Mutations at the interface of a minibinder and a DUF6314 protein

A lone tryptophan sits among the strand residues that form most of the binding site on the target, a DUF6314 domain-containing protein from Actinomycetes. Aromatic, aliphatic and charged side chains share the site with it. All structures and binding outcomes here are predicted, not measured.

Target sequence: MSEEQHGVADFLRGRWRVRRRVVDHRAGQEGAFTGWAVFADDPESGQLAYHEEGEVELGGVRRPATRSLRYAERGADVLDVTFADGREFYRLRLGEGGWSADHWCSPDTYLVAGRITGPDSYTERWRATGPAKDYELLTDYERDGGPEGP

Starting minibinder, 63 residues: MELERAIPDELPQWLGISDEEEPVEEVENEDGEKGLKYELADDVYLVVYYDENLHFSSWKVER

Predicted complex (target, then binder):
């Protein structure tokens, strides 16, 4: 048995504390999300099922929020990411301690940048731009639910 | 009608609005974009604007 990580899926697998800033540059508005996320093996598909759950704060009001994605392994450093309904999102390719991708969804552009900042932490930034949108999601992930007790 | 299942990137889940939530009002901004207004609390509303292709555009909180 090895404690070393063998690929990006192994790094992501598990439970994470999540803090996110949501910044809408067009509207000049900002929100915040605090919660947790889990990357769990789905035995039916063989994919990692991502689910996050927590609260978003908008204009001083807090509300529950959830988000789900699917990650399919294509290699040790490659995951295909899809929305929960199966639509293609992007390909995550790990390199130099992080990943970046750009995706065109006419007429909009989505940019992602991920960075592994330690064995138990990473960040992810999304930037969406288009004729009628300009927003960012800046997320900090910290591993949660390690081997601590009770 | 299948719009709800087809629009996770057109109704940003990260704002906490689910496909099943009903807006209390439809509005229009100065650019002609349609807005769906949701009640967050007494007299506090979230307005989510969509462009002519029903892609998410922007949001704001109103009192």
């Amino acid at each position: 048995m090895s404690e070393e990580q063998h690929g990006v899926a192994d790094f992501l697998r598990g439970r994470w504390r999540v803090r996110r800033r949501v910044v809408d540059h067009r509207a000049g508005q900002e929100g915040a999300f605090t919660g947790w996320a889990v990357f769990a093996d789905d035995p039916e598909s063989g994919q990692l099922a991502y689910h996050e759950e927590g609260e978003v704060e908008l204009g001083g009001v807090r509300r529950p929020a959830t988000r789900s994605l699917r990650y399919a392994e294509r290699g040790a450093d490659v995951l295909d990411v899809t929305f929960a309904d199966g639509r293609e999102f992007y390909r995550l390719r790990l390199g130099e301690g992080g990943w970046s991708a750009d995706h065109w969804c006419s007429p909009d552009t989505y940019l992602v940048a991920g960075r592994i900042t330690g064995p138990d932490s990473y960040t992810e930034r999304w930037r969406a731009t288009g004729p009628a949108k300009d927003y960012e999601l800046l997320t900090d992930y910290e591993r949660d639910g390690g081997p601590e007790g009770p | 009608m299948e719009l709800e299942r087809a629009i996770p990137d057109e109704l940003p889940q990260w704002l906490g609005i689910s496909d099943e939530e009903e807006p209390v009002e439809e509005v229009e901004n100065e650019d002609g974009e349609k807005g769906l207004k949701y009640e967050l609390a007494d007299d506090v509303y979230l307005v989510v604007y969509y462009d002519e292709n029903l892609h998410f555009s922007s949001w704001k909180v109103e009192r």

Each trial mutates the incumbent, the best binder so far, and is compared with it.

Trial 1, Q to L at position 13 and G to Q at position 16, ranks worse. In the incumbent, helix residue Q13 only grazes target A65 to S68, while the backbone of loop residue G16 hydrogen bonds to target R63. The variant has no reliable pose, and the two effects cannot be separated.

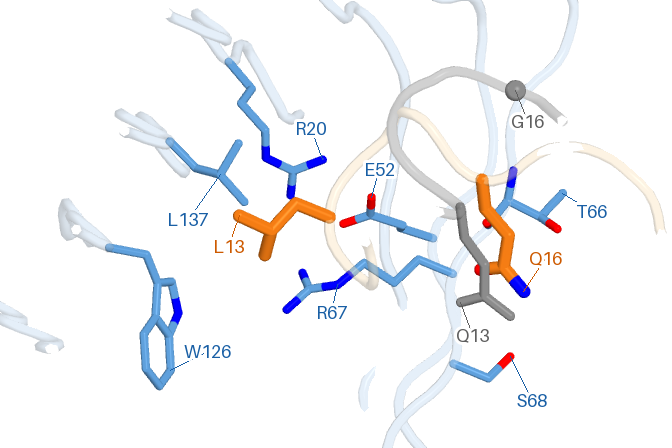
Q to L at 13 and G to Q at 16, overlaid on the incumbent's pose, with old side chains gray, new ones orange and target residues, including T66 and R67, blue. In every panel, a dashed line is a polar contact in that particular model; the text counts only contacts that most of the models share.

Trial 2 combines L to E at position 15 with W to Q at position 59 and scores below the incumbent. Binder L15 and strand residue W59 both rest against target L58, and W59 also covers target D24, Q29 and E30. Polar replacements probably weaken this packing, though the variant cannot be placed with confidence.

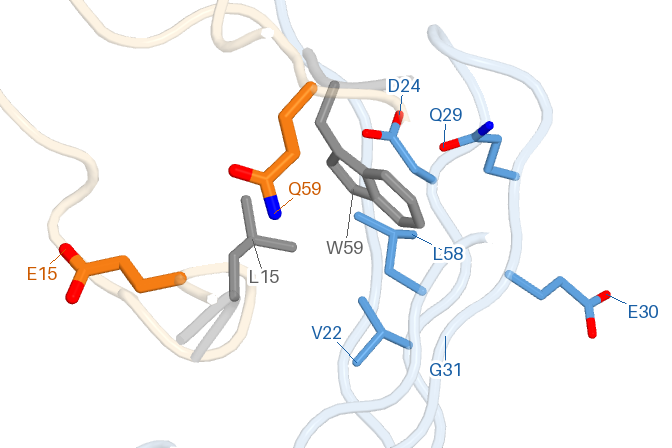
W to Q at 59 and L to E at 15, near target V22, D24 and L58.

In trial 3, Q to A at position 13 ranks about level and is not kept. Alanine, like glutamine, only brushes target A65 and T66, suggesting that this side chain contributes little. Binder W14 loses contact with target Y135 at no evident cost.

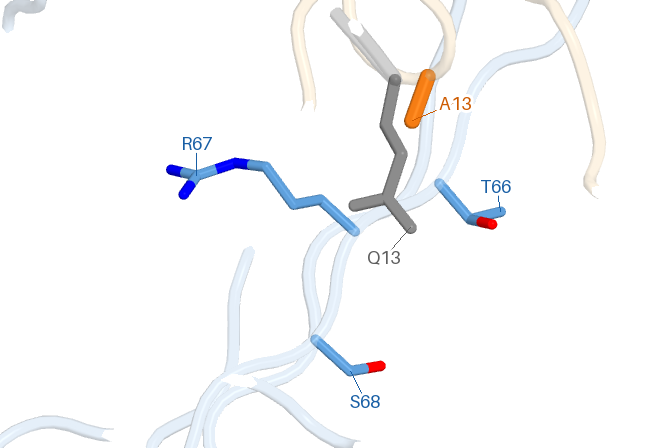
Q to A at 13, beside target T66, R67 and S68.

Trial 4 makes A to Y at position 6, S to Y at position 57 and W to N at position 59, and ranks worse. Binder A6 hardly reaches the target, but S57 hydrogen bonds to target R26 and the A132 backbone. Disturbing those bonds or the tryptophan's packing could explain the result, although no dependable pose emerges.

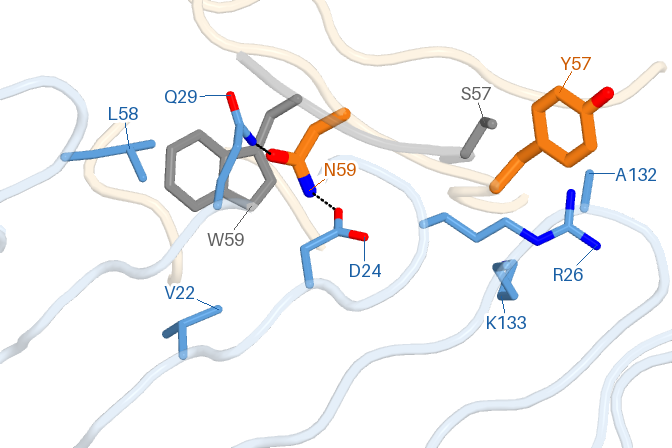
W to N at 59 and S to Y at 57, with target D24, R26 and A132.

Trial 5, R to K at position 5, L to K at position 15 and W to S at position 59, scores far below the incumbent. Binder R5 has no steady contact to lose. The pose is uncertain, but stripping nonpolar cover from target L58 is again a plausible cause.

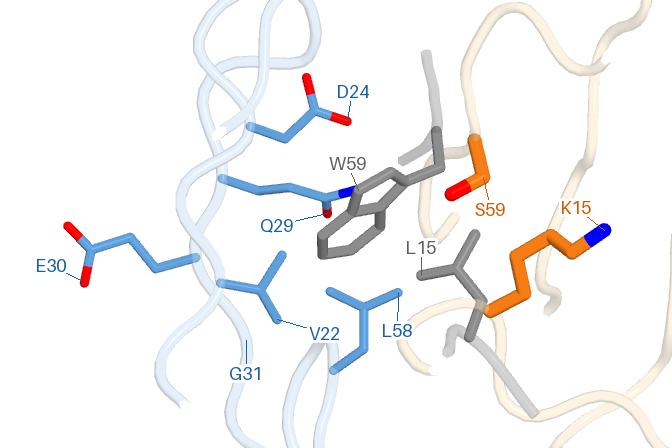
W to S at 59 and L to K at 15, near target V22, Q29 and L58.

With L to P at position 46 and D to E at position 51, trial 6 ranks far worse. Binder L46 meets target L58 from a strand, whereas D51 only skims target A132. Proline lacks the amide hydrogen used in strand pairing and may disrupt the sheet, though there is no reliable pose to check.

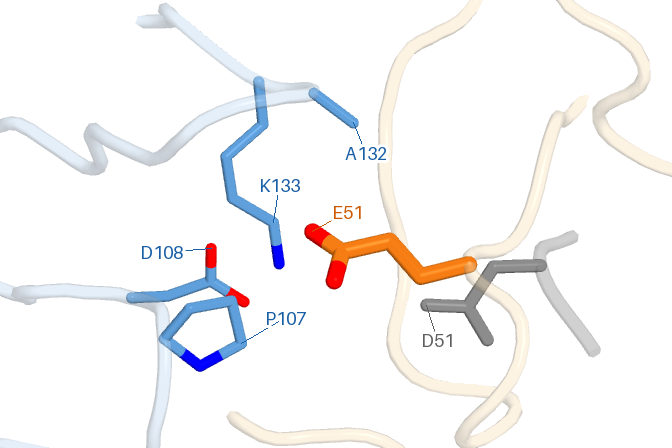
D to E at 51, near target D108, A132 and K133.

Trial 7, W to L at position 14 and G to P at position 16, scores below the incumbent. Leucine keeps the tryptophan's contact with target L137 but not with V22 or Y135. Proline retains the backbone bond to target R63 and adds packing against target V56, L58 and R63, while binder L15 loses L58. The added contacts may therefore displace a more useful one.

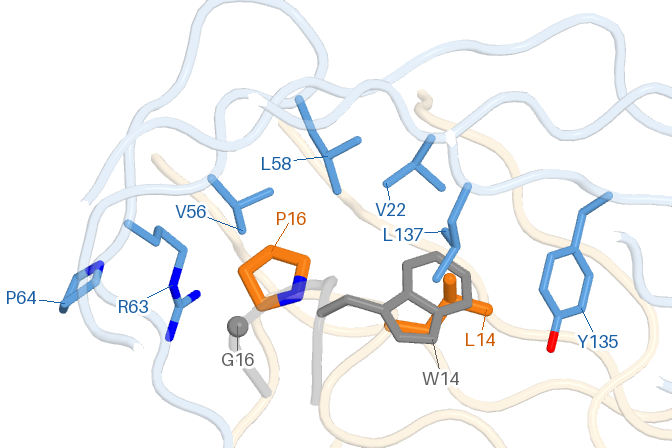
W to L at 14 and G to P at 16, with target L58, R63 and L137.

Trial 8 brings R to K at position 5, G to S at position 16 and A to V at position 41, and ranks worse. In the incumbent, A41 lies against target V61 and G16 bonds to target R63. Either spot might be crowded by a larger residue, but the variant's placement is unresolved.

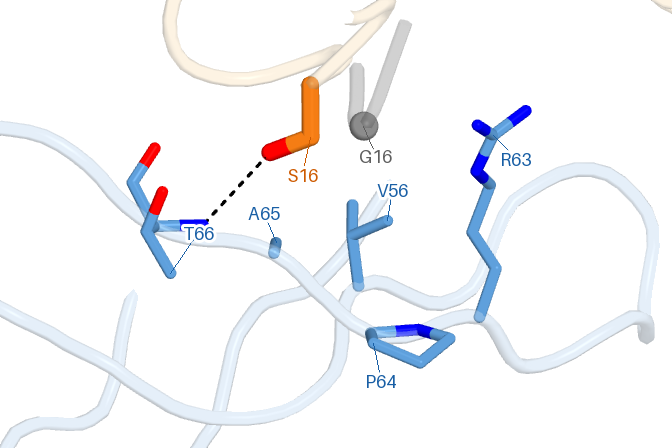
G to S at 16, near target V56, R63 and P64.

Trial 9 isolates G to S at position 16, which also ranks worse. Even this small side chain leaves no trustworthy pose. Glycine may allow a backbone turn or close approach at target R63 that other residues hinder.

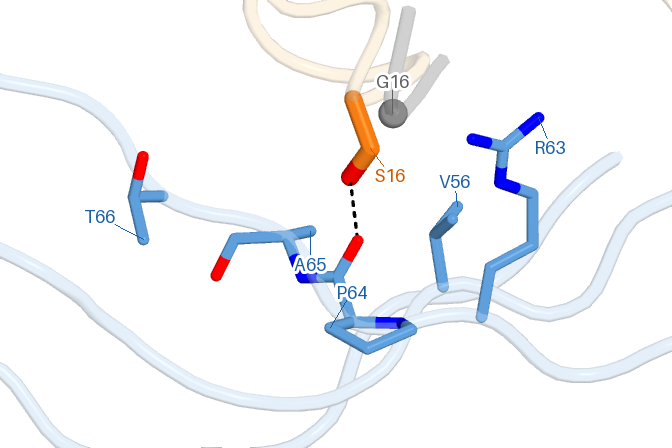
G to S at 16, beside target R63, A65 and T66.

In trial 10, W to R at position 59 alone scores far below the incumbent. The tryptophan spans target D24, Q29, E30 and L58, with its backbone bonded to D24, while the arginine variant finds no convincing placement. A flexible, charged chain apparently cannot replace the broad ring.

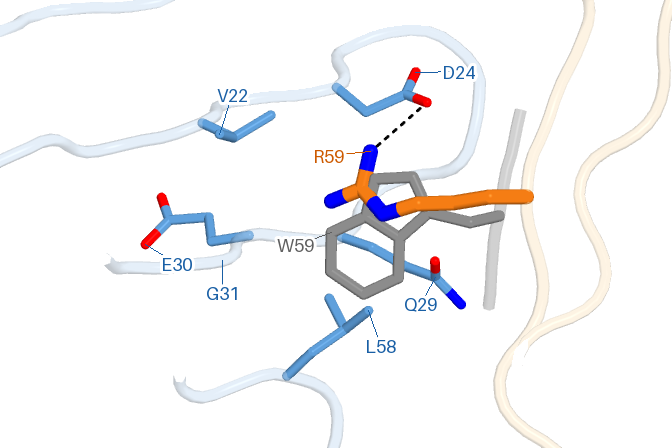
W to R at 59, with target D24, Q29, E30 and L58.

Trial 11, E to P at position 21, ranks worse. It removes the loop carboxylate that forms a salt bridge with target R63. With the pose uncertain, the lost charge and a stiffer loop are both possible causes.

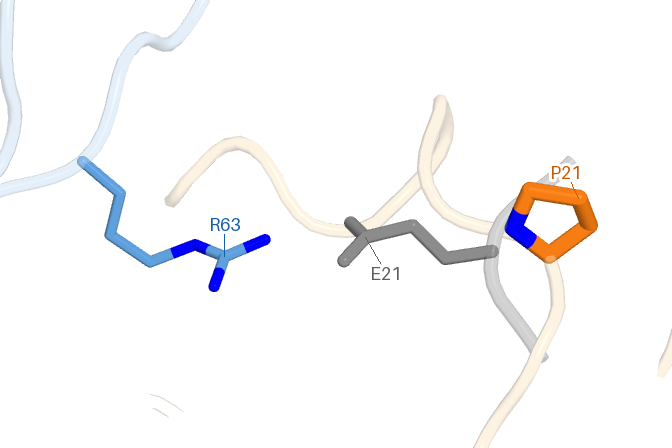
E to P at 21, overlaid on the incumbent's pose beside target R63.

Trial 12 joins G to D at position 16, S to V at position 57 and W to R at position 59, and scores below the incumbent. Binder D16 and R59 make only glancing contact, and V57 touches target A132 without serine's hydrogen bonds. The pose shifts, giving binder D9 polar contacts with target Y110, K133 and Y135, but these apparently do not repay the packing lost at target L58, V61 and Y135.

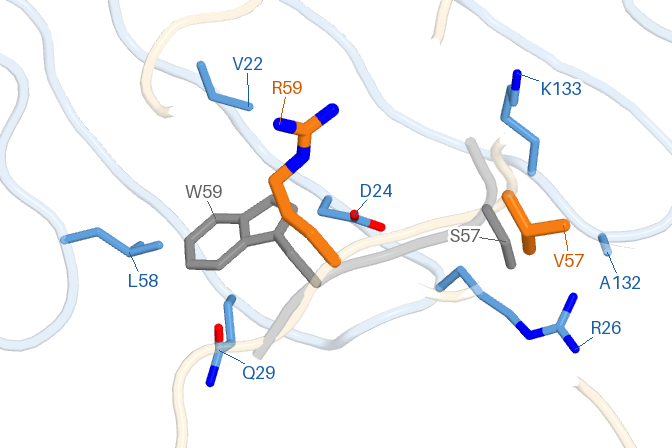
W to R at 59 and S to V at 57, near target D24, R26 and A132.

Trial 13, L to Y at position 15 and H to R at position 55, ranks better and becomes the incumbent. Binder H55 hydrogen bonds to target D108; the longer, cationic arginine forms a salt bridge there and bonds to the backbone of target C105 and S106, despite the like charge of K133 nearby. Binder Y15 contacts target V22 instead of L58, and binder D51 gains a salt bridge to target K133. Arginine seems the likelier contributor, but neither mutation is tested alone.

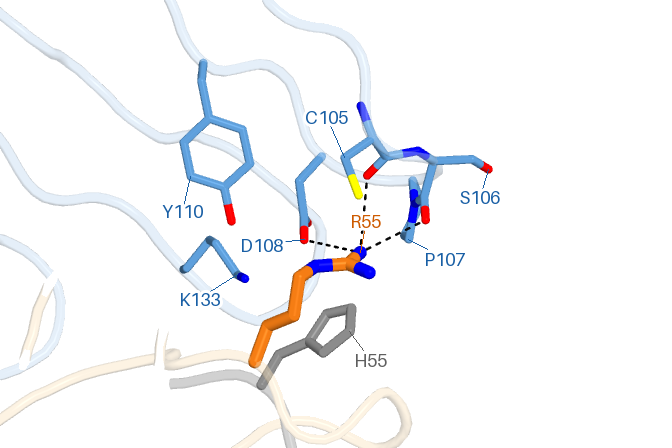
H to R at 55, with target C105, S106, D108 and K133.

Trial 14 makes D to L at position 9, W to L at position 14 and Y to L at position 15, and scores above the incumbent. Where binder D9 scarcely engages, L9 nestles among target F89, Y110, W126, Y135 and L137, a largely aromatic patch that should suit leucine. Binder L14 keeps target R67 and L137 but gives up F83, W126 and a backbone bond to T66, and the restored binder L15 reaches target V22 and L58. All three mutations carry forward, their separate shares unknown.

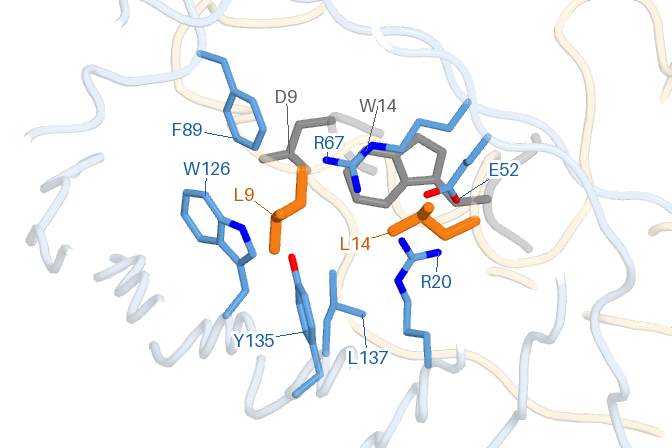
W to L at 14 and D to L at 9, among target R67, F89, W126 and L137.

In trial 15, L to I at position 11 ranks better and is kept. Both helix side chains lie against target Y135 and L137, so local contacts do not explain the gain. Binder I7 newly meets target H103, which suggests a small adjustment of the preceding loop.

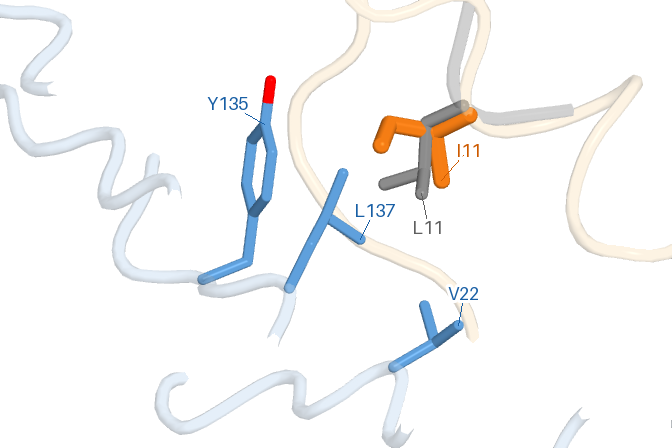
L to I at 11, beside target V22, Y135 and L137.

Trial 16, G to V at position 16, ranks far worse. The backbone bond to target R63 disappears and the pose shifts. Binder P12 moves onto target Y110, W126 and L137, while binder I7 loses target H103 and C105 and binder L9 loses target F89. Bulk at this turn seems to unsettle distant packing.

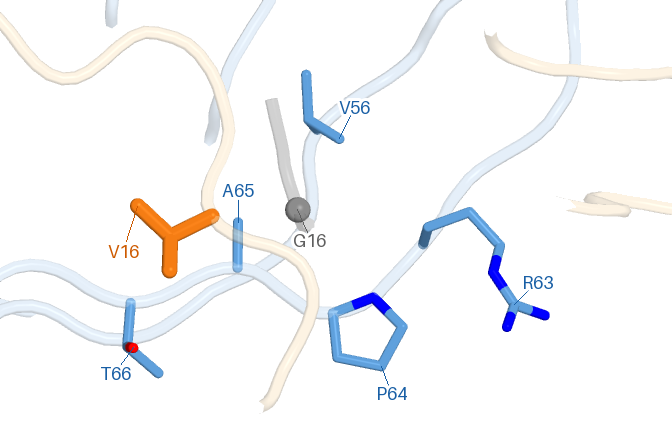
G to V at 16, near target R63, P64, A65 and T66.

Trial 17, L to I at position 9, F to M at position 56 and S to D at position 58, scores far below the incumbent. Binder I9 keeps target F89 but trades Y110, W126 and Y135 for F83 and R87. Binder E10 instead bonds to target Y110, K133 and Y135, and binder I7 loses packing. Binder M56 preserves the phenylalanine's contacts and position 58 stays peripheral, so the rearranged loop is a likely but unproven cause.

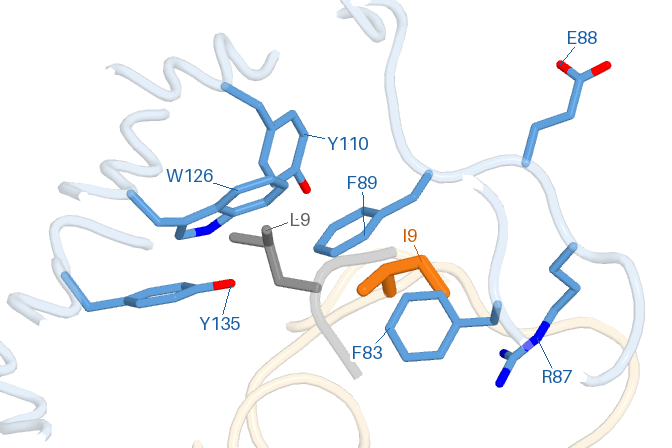
L to I at 9, among target F83, F89, Y110 and W126.

With R to L at position 5 and S to Y at position 57, trial 18 ranks worse. Leucine removes a like-charge approach to target R87, but also the packing there. Tyrosine lies against target R26, A132 and K133 without serine's hydrogen bonds. Binder D31 loses its salt bridge to target R26, and binder I7 trades target H103 and C105 for F83. Either mutation could be responsible.

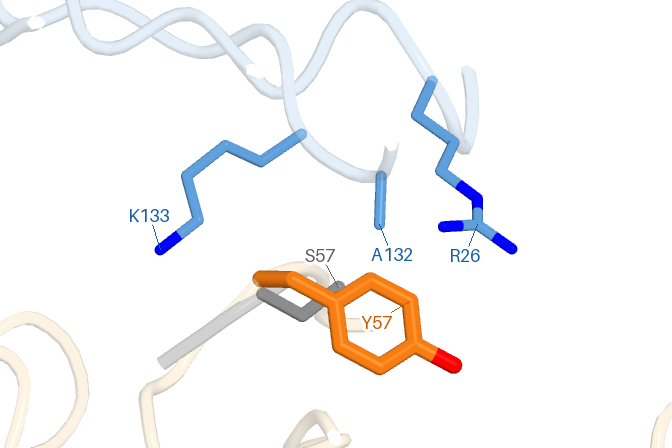
S to Y at 57, beside target R26, A132 and K133.

The best design is that of trial 15, which ranks far better than the start and has a confidently predicted interface. It carries D to L at position 9, L to I at position 11, W to L at position 14 and H to R at position 55.

Final sequence: MELERAIPLEIPQLLGISDEEEPVEEVENEDGEKGLKYELADDVYLVVYYDENLRFSSWKVER

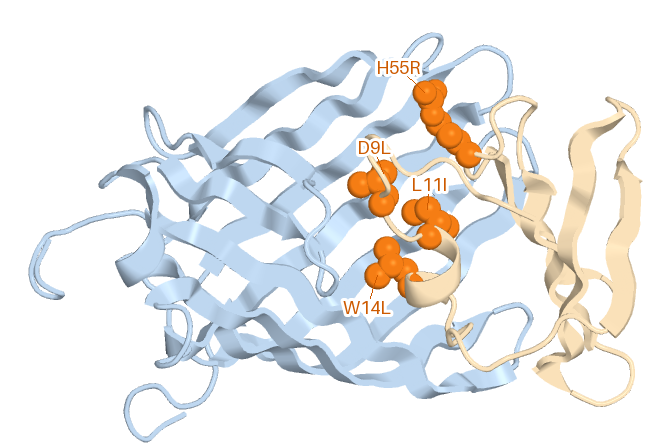
The final complex, with the target pale blue, the binder pale orange and side chains that differ from the start as orange spheres.

The predictions favor aliphatic binder residues I7, L9, I11 and L14 over the target patch around Y110, W126, Y135 and L137, and binder L15, L46 and the broad ring of W59 around target L58. Among polar contacts, they favor binder R55 at target D108, the small hydroxyl side chain of binder S57 at target R26, and binder G16 and acidic E21 at target R63. They most clearly disfavor a side chain at position 16, arginine at 59 and proline at 21. On the weaker evidence of combined mutations, they also disfavor other polar replacements at 59, charge at 15, proline at 46, isoleucine at 9 and bulkier residues at 57.